Tuning a nanobody against a SPOR domain-containing protein

The target, a SPOR domain-containing protein from Rhodobacterales: MKASLSAEDAAVTAAIDAVSRQLSAAVTREVPADTIPKGTRLVQLGAFDSPEIAREQWDKLNRRFAVYLGSKDRVVQKATSGGRVFYRLRAMGFEDIADARRFCSALVSEKADCIPVVTR

The starting nanobody (VHH): QVQLVESGGGLVQAGGSLRLSCAASGSISSVNFMGWYRQAPGKERELVAAIINGDFPYYADSVKGRFTISRDNAKNTVYLQMNSLKPEDTAVYYCNFRRLGNGLNPAGAPDYWGKGTPVTVSS

The predicted pose of the binder on its target:
Amino acid sequence: MKASLSAEDAAVTAAIDAVSRQLSAAVTREVPADTIPKGTRLVQLGAFDSPEIAREQWDKLNRRFAVYLGSKDRVVQKATSGGRVFYRLRAMGFEDIADARRFCSALVSEKADCIPVVTR
Amino acid sequence: QVQLVESGGGLVQAGGSLRLSCAASGSISSVNFMGWYRQAPGKERELVAAIINGDFPYYADSVKGRFTISRDNAKNTVYLQMNSLKPEDTAVYYCNFRRLGNGLNPAGAPDYWGKGTPVTVSS
Repeated sequence: MKASLSAEDAAVTAAIDAVSRQLSAAVTREVPADTIPKGTRLVQLGAFDSPEIAREQWDKLNRRFAVYLGSKDRVVQKATSGGRVFYRLRAMGFEDIADARRFCSALVSEKADCIPVVTR
Repeated sequence: QVQLVESGGGLVQAGGSLRLSCAASGSISSVNFMGWYRQAPGKERELVAAIINGDFPYYADSVKGRFTISRDNAKNTVYLQMNSLKPEDTAVYYCNFRRLGNGLNPAGAPDYWGKGTPVTVSS
């Protein structure tokens, strides 16, 4: 049984939805992975078979988590393991590792994948 | 016990400006929604502006372009700069801080309200 929403609660929900739509419609900034300095704090959101699939996943996540992702830059990083090529989806724009951990805690609590990482 | 205190209201002529302030009387932790509501006589209380998750401003269509919400990062204080005021902006303005749950869910979330500050805009 869910608690009924007050008029004030409904207004908060509507405001968050409006801001989320505006943030989701904004053009995503993508930073090339090879320009990112070593030691940069990122989060990893998943690994995928192509850069197109990684970008599609970003769009899905941004629709769900616009107030968290809306200020972050998308990073799609090509990687190889065992001779297989894959693409890491990452987000950039964290002030420190504690900031990245808070971001991931919010996503993980909503059953989305997120791991803080540091570039090497 | 934490209370919010609004100030800066008053009587102003149409076209004028007012700056409302809202300060916490005590320590408020983990607030992630800071908003201003208004209620005119005979009308429902409406949300006019908010800062969502500390970063993202929201404005109702009726005030967009005229009102600016801001906060002091070092203090638990939020401001509403109201420019180009109109008689229809006449209302009691209330400050509301909330600690929204995961996914910014307002249901059951603790909140704090001020007593309100009256604003009258004369033609």

The site is mostly helical. Along one target helix, the acidic Glu8 and Asp9 lead into a hydrophobic strip of Ala11, Val12, Ala15, Ile16, Ala18, Val19 and Leu23, with Val67 nearby. The nanobody covers the strip mainly with Phe33 of CDR1, Ile52, Phe56 and Tyr58 of CDR2, and Leu100, Leu104 and Pro106 of CDR3, while its Arg98 forms a salt bridge with target Asp9. Numbering runs sequentially along each chain, with no antibody scheme.

All structures here are predicted, and every binding outcome comes from scoring their interfaces, not from measurement. Each mutant is built on and compared with the reference, the best nanobody so far.

The first mutant, G101N in CDR3, outperforms the starting design in silico. Gly101 has no steady contact, and Asn101 only grazes target Tyr68, but the neighbouring loop residues engage. The backbone of Asn102 hydrogen-bonds to target Tyr68, that residue also rests on target Ala106, and the backbone of Gly103 bonds to target Glu110. Replacing a flexible glycine may favour a loop shape that reaches these partners. This mutant becomes the reference.

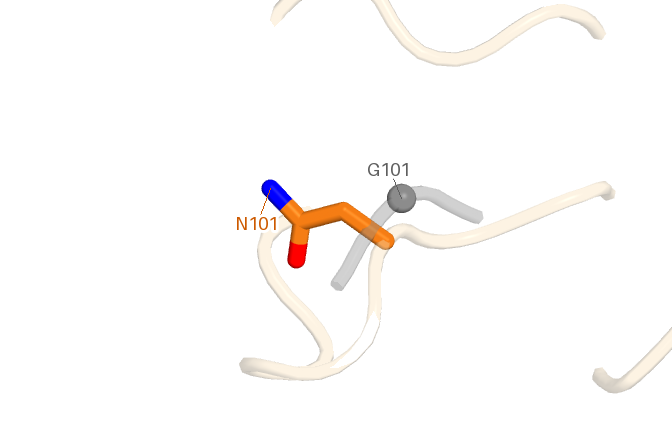
G101N, with no target residue near enough to draw; close-ups show the old side chain in gray, the new one in orange and target residues in blue. Only one of the repeated predictions is pictured each time, with dashes for its possible hydrogen bonds; the text counts only contacts that most of the models share.

With F33L + I52L, predicted affinity is lower. Position 33 moves from target Val12 to Ile16, and position 52 gives up target Ala15, Ile16 and Val67, keeping Val19 and adding Leu23. The whole pose shifts, and the framework's Tyr37 loses its hydrogen bond to the backbone of target Glu8. Both new side chains are still hydrophobic, so shape probably matters here, though either mutation could be responsible.

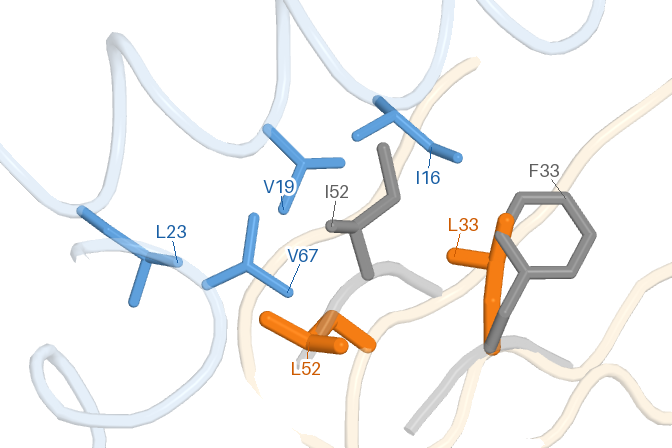
F33L + I52L near target Ile16, Val19, Leu23 and Val67, with the old binder laid onto the new pose.

N53E + L104Y is inferior by the score. Glu53 in CDR2 keeps target Val67 and adds packing and a hydrogen bond with Tyr68. Tyr104 keeps the leucine's contacts with target Ile16 and Val67 and also reaches Tyr68. The nanobody's Asn102 loses its backbone bond to that tyrosine but forms others. These contacts look like gains and do not explain the result.

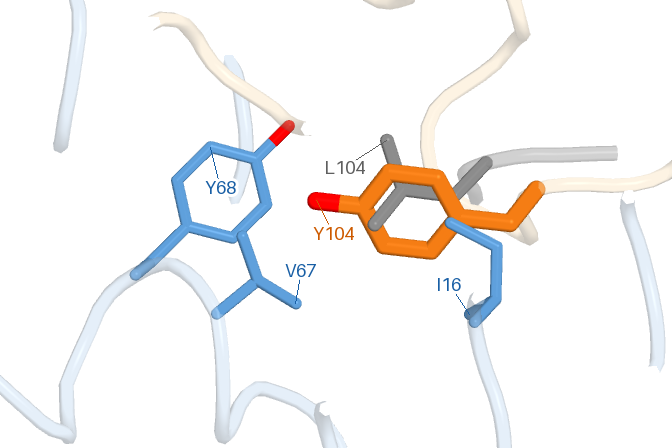
L104Y beside target Ile16, Val67 and Tyr68.

The CDR3 pair L100I + L104M is predicted to bind far worse. In the reference, Leu100 lies against target Val12, and Leu104 against Ile16 and Val67. The mutant cannot be placed reliably, so its contacts are unknown. Isoleucine branches closer to the backbone and methionine is more flexible, and either difference could spoil a close fit.

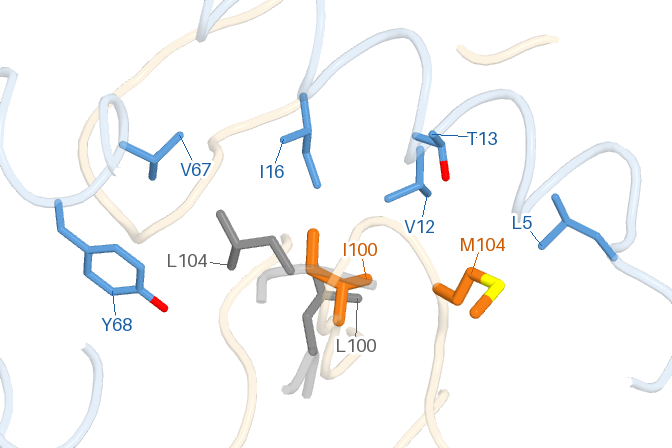
L100I + L104M laid onto the earlier design's pose, near target Val12, Ile16, Val67 and Tyr68.

For F33W + D111R, predicted affinity is higher. The larger ring of Trp33 keeps target Val12 and extends to Ala15. In CDR3, Asp111 has no steady contact, whereas Arg111 forms salt bridges with target Glu8 and Asp9. Arg98 also gains a bridge to target Glu8, while leaving Val12. Turning a negative charge positive beside an acidic patch makes chemical sense, but the tryptophan may share the credit. Both mutations enter the reference.

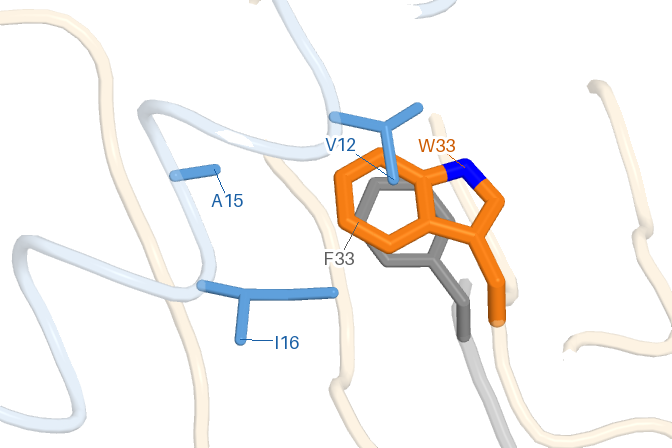
F33W beside target Val12, Ala15 and Ile16.

W33Y + F56V + A107S + A109S is superior by the score. Tyr33 keeps an aromatic ring on target Val12 but no longer reaches Ala15. The smaller Val56 holds target Val19 and Leu23 and lets go of Val67 and Ser71. In CDR3, Ser107 only brushes target Asp9, as the alanine does, and position 109 still has no steady partner. Arg98 returns to target Val12 and drops its bridge to Glu8. The contacts offer no clear cause, though they suggest that position 56 does not need a large ring. All four mutations are carried forward.

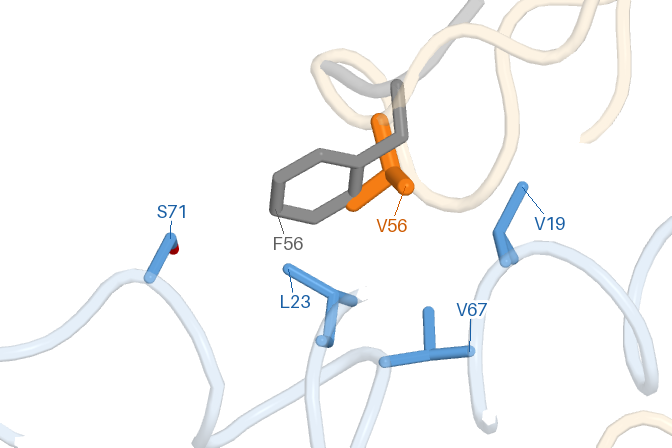
F56V with target Val19, Leu23, Val67 and Ser71.

Y58I + S107N underperforms in silico by a wide margin. Tyr58 spans target Ala15, Ala18 and Val19, whereas Ile58 loses Ala15 and picks up Gln22. The framework's Leu47 slides from target Ala11 to Ala15. Asn107 stays as marginal to target Asp9 as the serine. A flat ring may cover the small alanines better than a branched chain does, which makes position 58 the likelier, though unproven, cause.

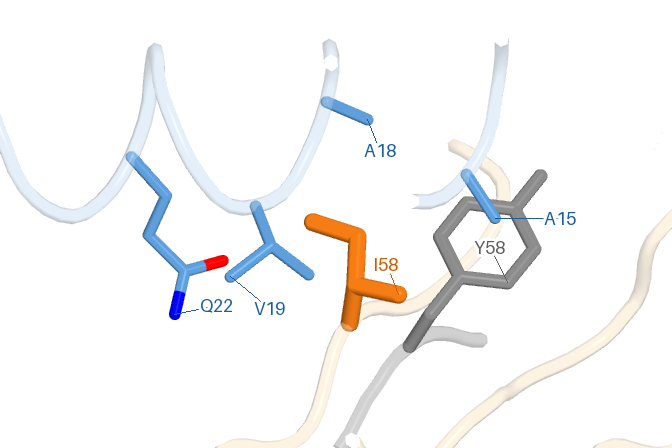
Y58I with target Ala15, Ala18, Val19 and Gln22.

P57T leaves predicted affinity about the same. Proline and threonine alike only skim target Val19 from this CDR2 position. Nearby, the nanobody's Asp55 gains a hydrogen bond to target Ser71 and a salt bridge with Lys72, while Ile52 loses target Ala15, Asn53 loses Val67 and Gly103 loses Glu110. The gains and losses may cancel, and the reference keeps its proline.

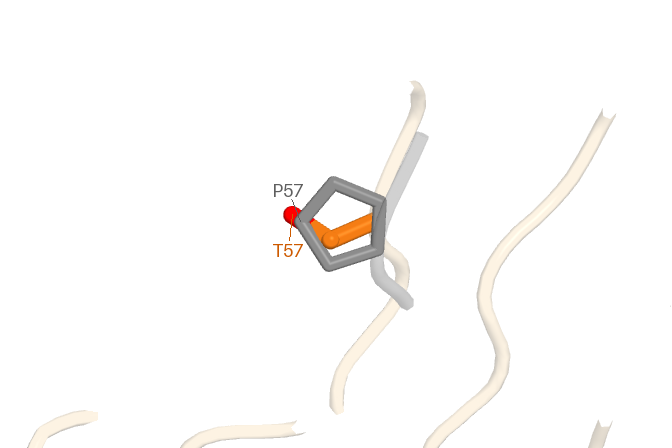
P57T, with no target residue close enough to be drawn.

The mutant N53S + Y58I + R98Y + N102W is far inferior by the score. No trustworthy pose emerges. In the reference, Asn53 touches target Val67 and Tyr68, Tyr58 covers the hydrophobic strip, Arg98 pairs with target Asp9, and Asn102 hydrogen-bonds to target Tyr68 and Ser109. Tyrosine cannot replace a salt bridge, and tryptophan is bulky for a small polar site, but the separate effects cannot be untangled.

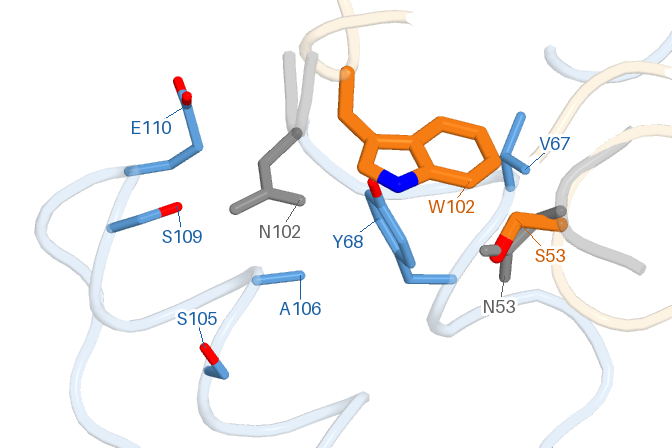
N53S + N102W laid onto the earlier design's pose, near target Val67, Tyr68, Ala106, Ser109 and Glu110.

P57T + N105R is predicted to bind worse. Thr57 again only skims target Val19. In CDR3, Asn105 has no steady partner, while Arg105 forms a salt bridge with target Asp17. The contacts lost elsewhere are those lost with P57T alone. Since that mutation is roughly neutral, suspicion falls on the arginine, despite its new bridge.

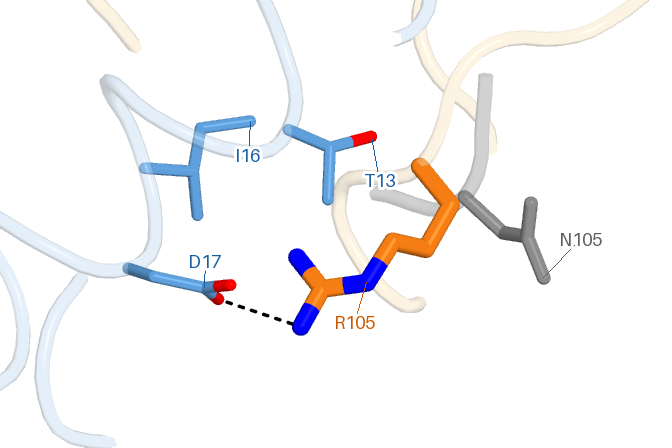
N105R with target Thr13, Ile16 and Asp17.

With Y33I + Y58G + R98Y + P106A, predicted affinity is far lower. The complex is too uncertain for new contacts to be read. The mutations remove the ring on target Val12, the ring over Ala15, Ala18 and Val19, a charge facing Asp9, and the rigid proline that lies against Asp9 and Val12. Together they probably strip too much from the face that meets this helix.

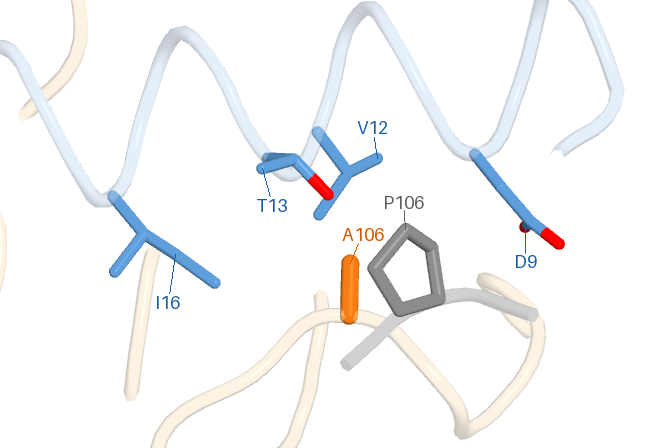
P106A near target Asp9, Val12, Thr13 and Ile16.

N105R on its own underperforms heavily in silico. The arginine now pairs with target Glu110, and the nanobody's Gly103 loses its backbone bond to that residue. Leu100 comes off target Val12, and Leu104 trades target Val67 for Glu110. An arginine here thus finds an acidic partner in both mutants and helps in neither, perhaps because reaching one unsettles CDR3.

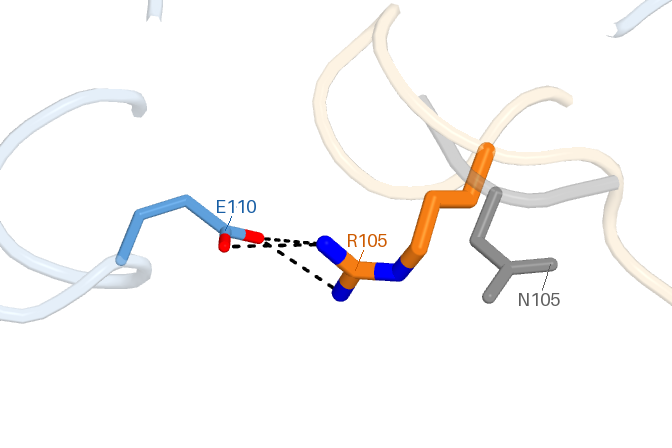
N105R with target Glu110.

The CDR2 pair N53W + P57Y is predicted to bind much worse. Asn53 rests on target Val67 and Tyr68, whereas Trp53 keeps Tyr68 but swaps Val67 for Ala106. Tyr57 makes only the same glancing contact with target Val19 as the proline. The added bulk may fit poorly, although so modest a change in contacts hardly explains the size of the drop.

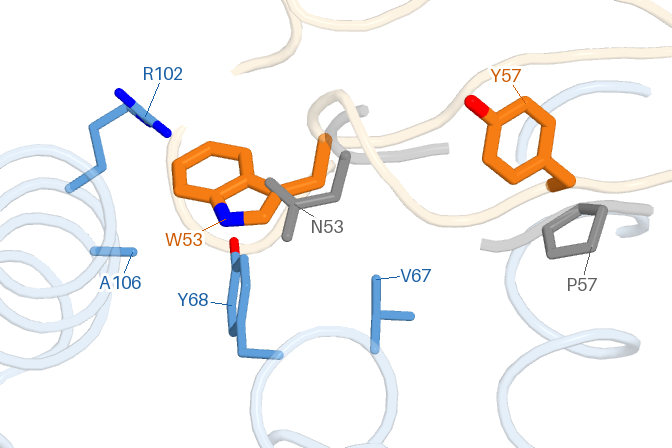
N53W + P57Y with target Val67, Tyr68, Arg102 and Ala106.

R98S + L100F + L104K + R111S falls far below the reference by the score. The prediction settles on no dependable pose. The serines remove the arginines that pair with target Glu8 and Asp9, Phe100 enlarges the side chain facing target Val12, and Lys104 puts a charge where leucine meets target Ile16, Val67 and Tyr68. Both charge pairing and hydrophobic fit plausibly suffer.

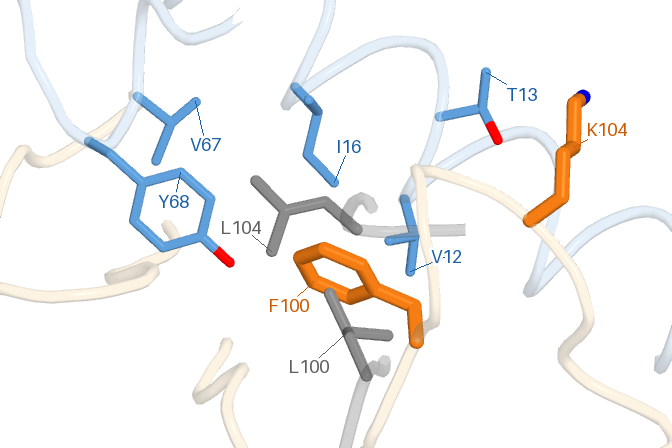
L100F + L104K laid onto the earlier design's pose, near target Val12, Ile16, Val67 and Tyr68.

For G103L, predicted affinity is lower. The glycine's backbone bond to target Glu110 gives way to one with Tyr68, and the leucine settles against target Ile16, Val67 and Tyr68. Meanwhile the nanobody's Asn53 loses target Val67 and Tyr68, Arg98 loses Val12, and Leu104 gains Phe65. The new side chain seems to take over surface that is already in use and rearrange its neighbours.

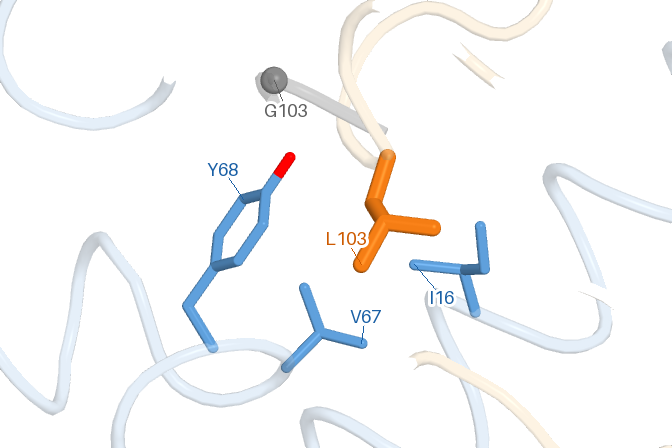
G103L with target Ile16, Val67 and Tyr68, with the old binder laid onto the new pose.

The best design overall is therefore the reference from the sixth mutant, which differs from the start by F33Y + F56V + G101N + A107S + A109S + D111R. It is predicted to bind far better than the starting nanobody, with moderate confidence in the modelled interface.

Its sequence: QVQLVESGGGLVQAGGSLRLSCAASGSISSVNYMGWYRQAPGKERELVAAIINGDVPYYADSVKGRFTISRDNAKNTVYLQMNSLKPEDTAVYYCNFRRLNNGLNPSGSPRYWGKGTPVTVSS

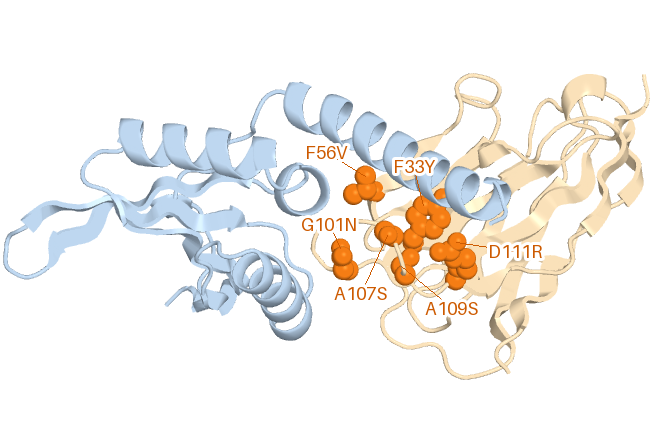
The whole final complex, with the target in pale blue, the nanobody in pale orange and the side chains that differ from the start as orange spheres.

For this target, the predictions favour a binder that covers the hydrophobic strip closely. On the nanobody, that means an aromatic ring at 33 and leucine at 100 against target Val12, isoleucine at 52 and tyrosine at 58 over target Ala15 and Val19, and leucine at 104 between target Ile16 and Val67. Pro106 adds to the cover, and valine suffices at 56. Arginines at 98 and 111 suit the target's acidic Glu8 and Asp9. Asparagines at 53, 101 and 102, with glycine at 103, go with a fit that extends to target Tyr68, Ala106, Ser109 and Glu110.

The predictions disfavour arginine at 105 and leucine at 103, each tested alone. Mutants that remove the ring at 33 or 58, drop Arg98, enlarge residue 53 or replace either CDR3 leucine also fare worse in silico, although these changes always come with others, so the case against each is less certain. A new contact or salt bridge is not enough in itself, and should be weighed against the packing it disturbs.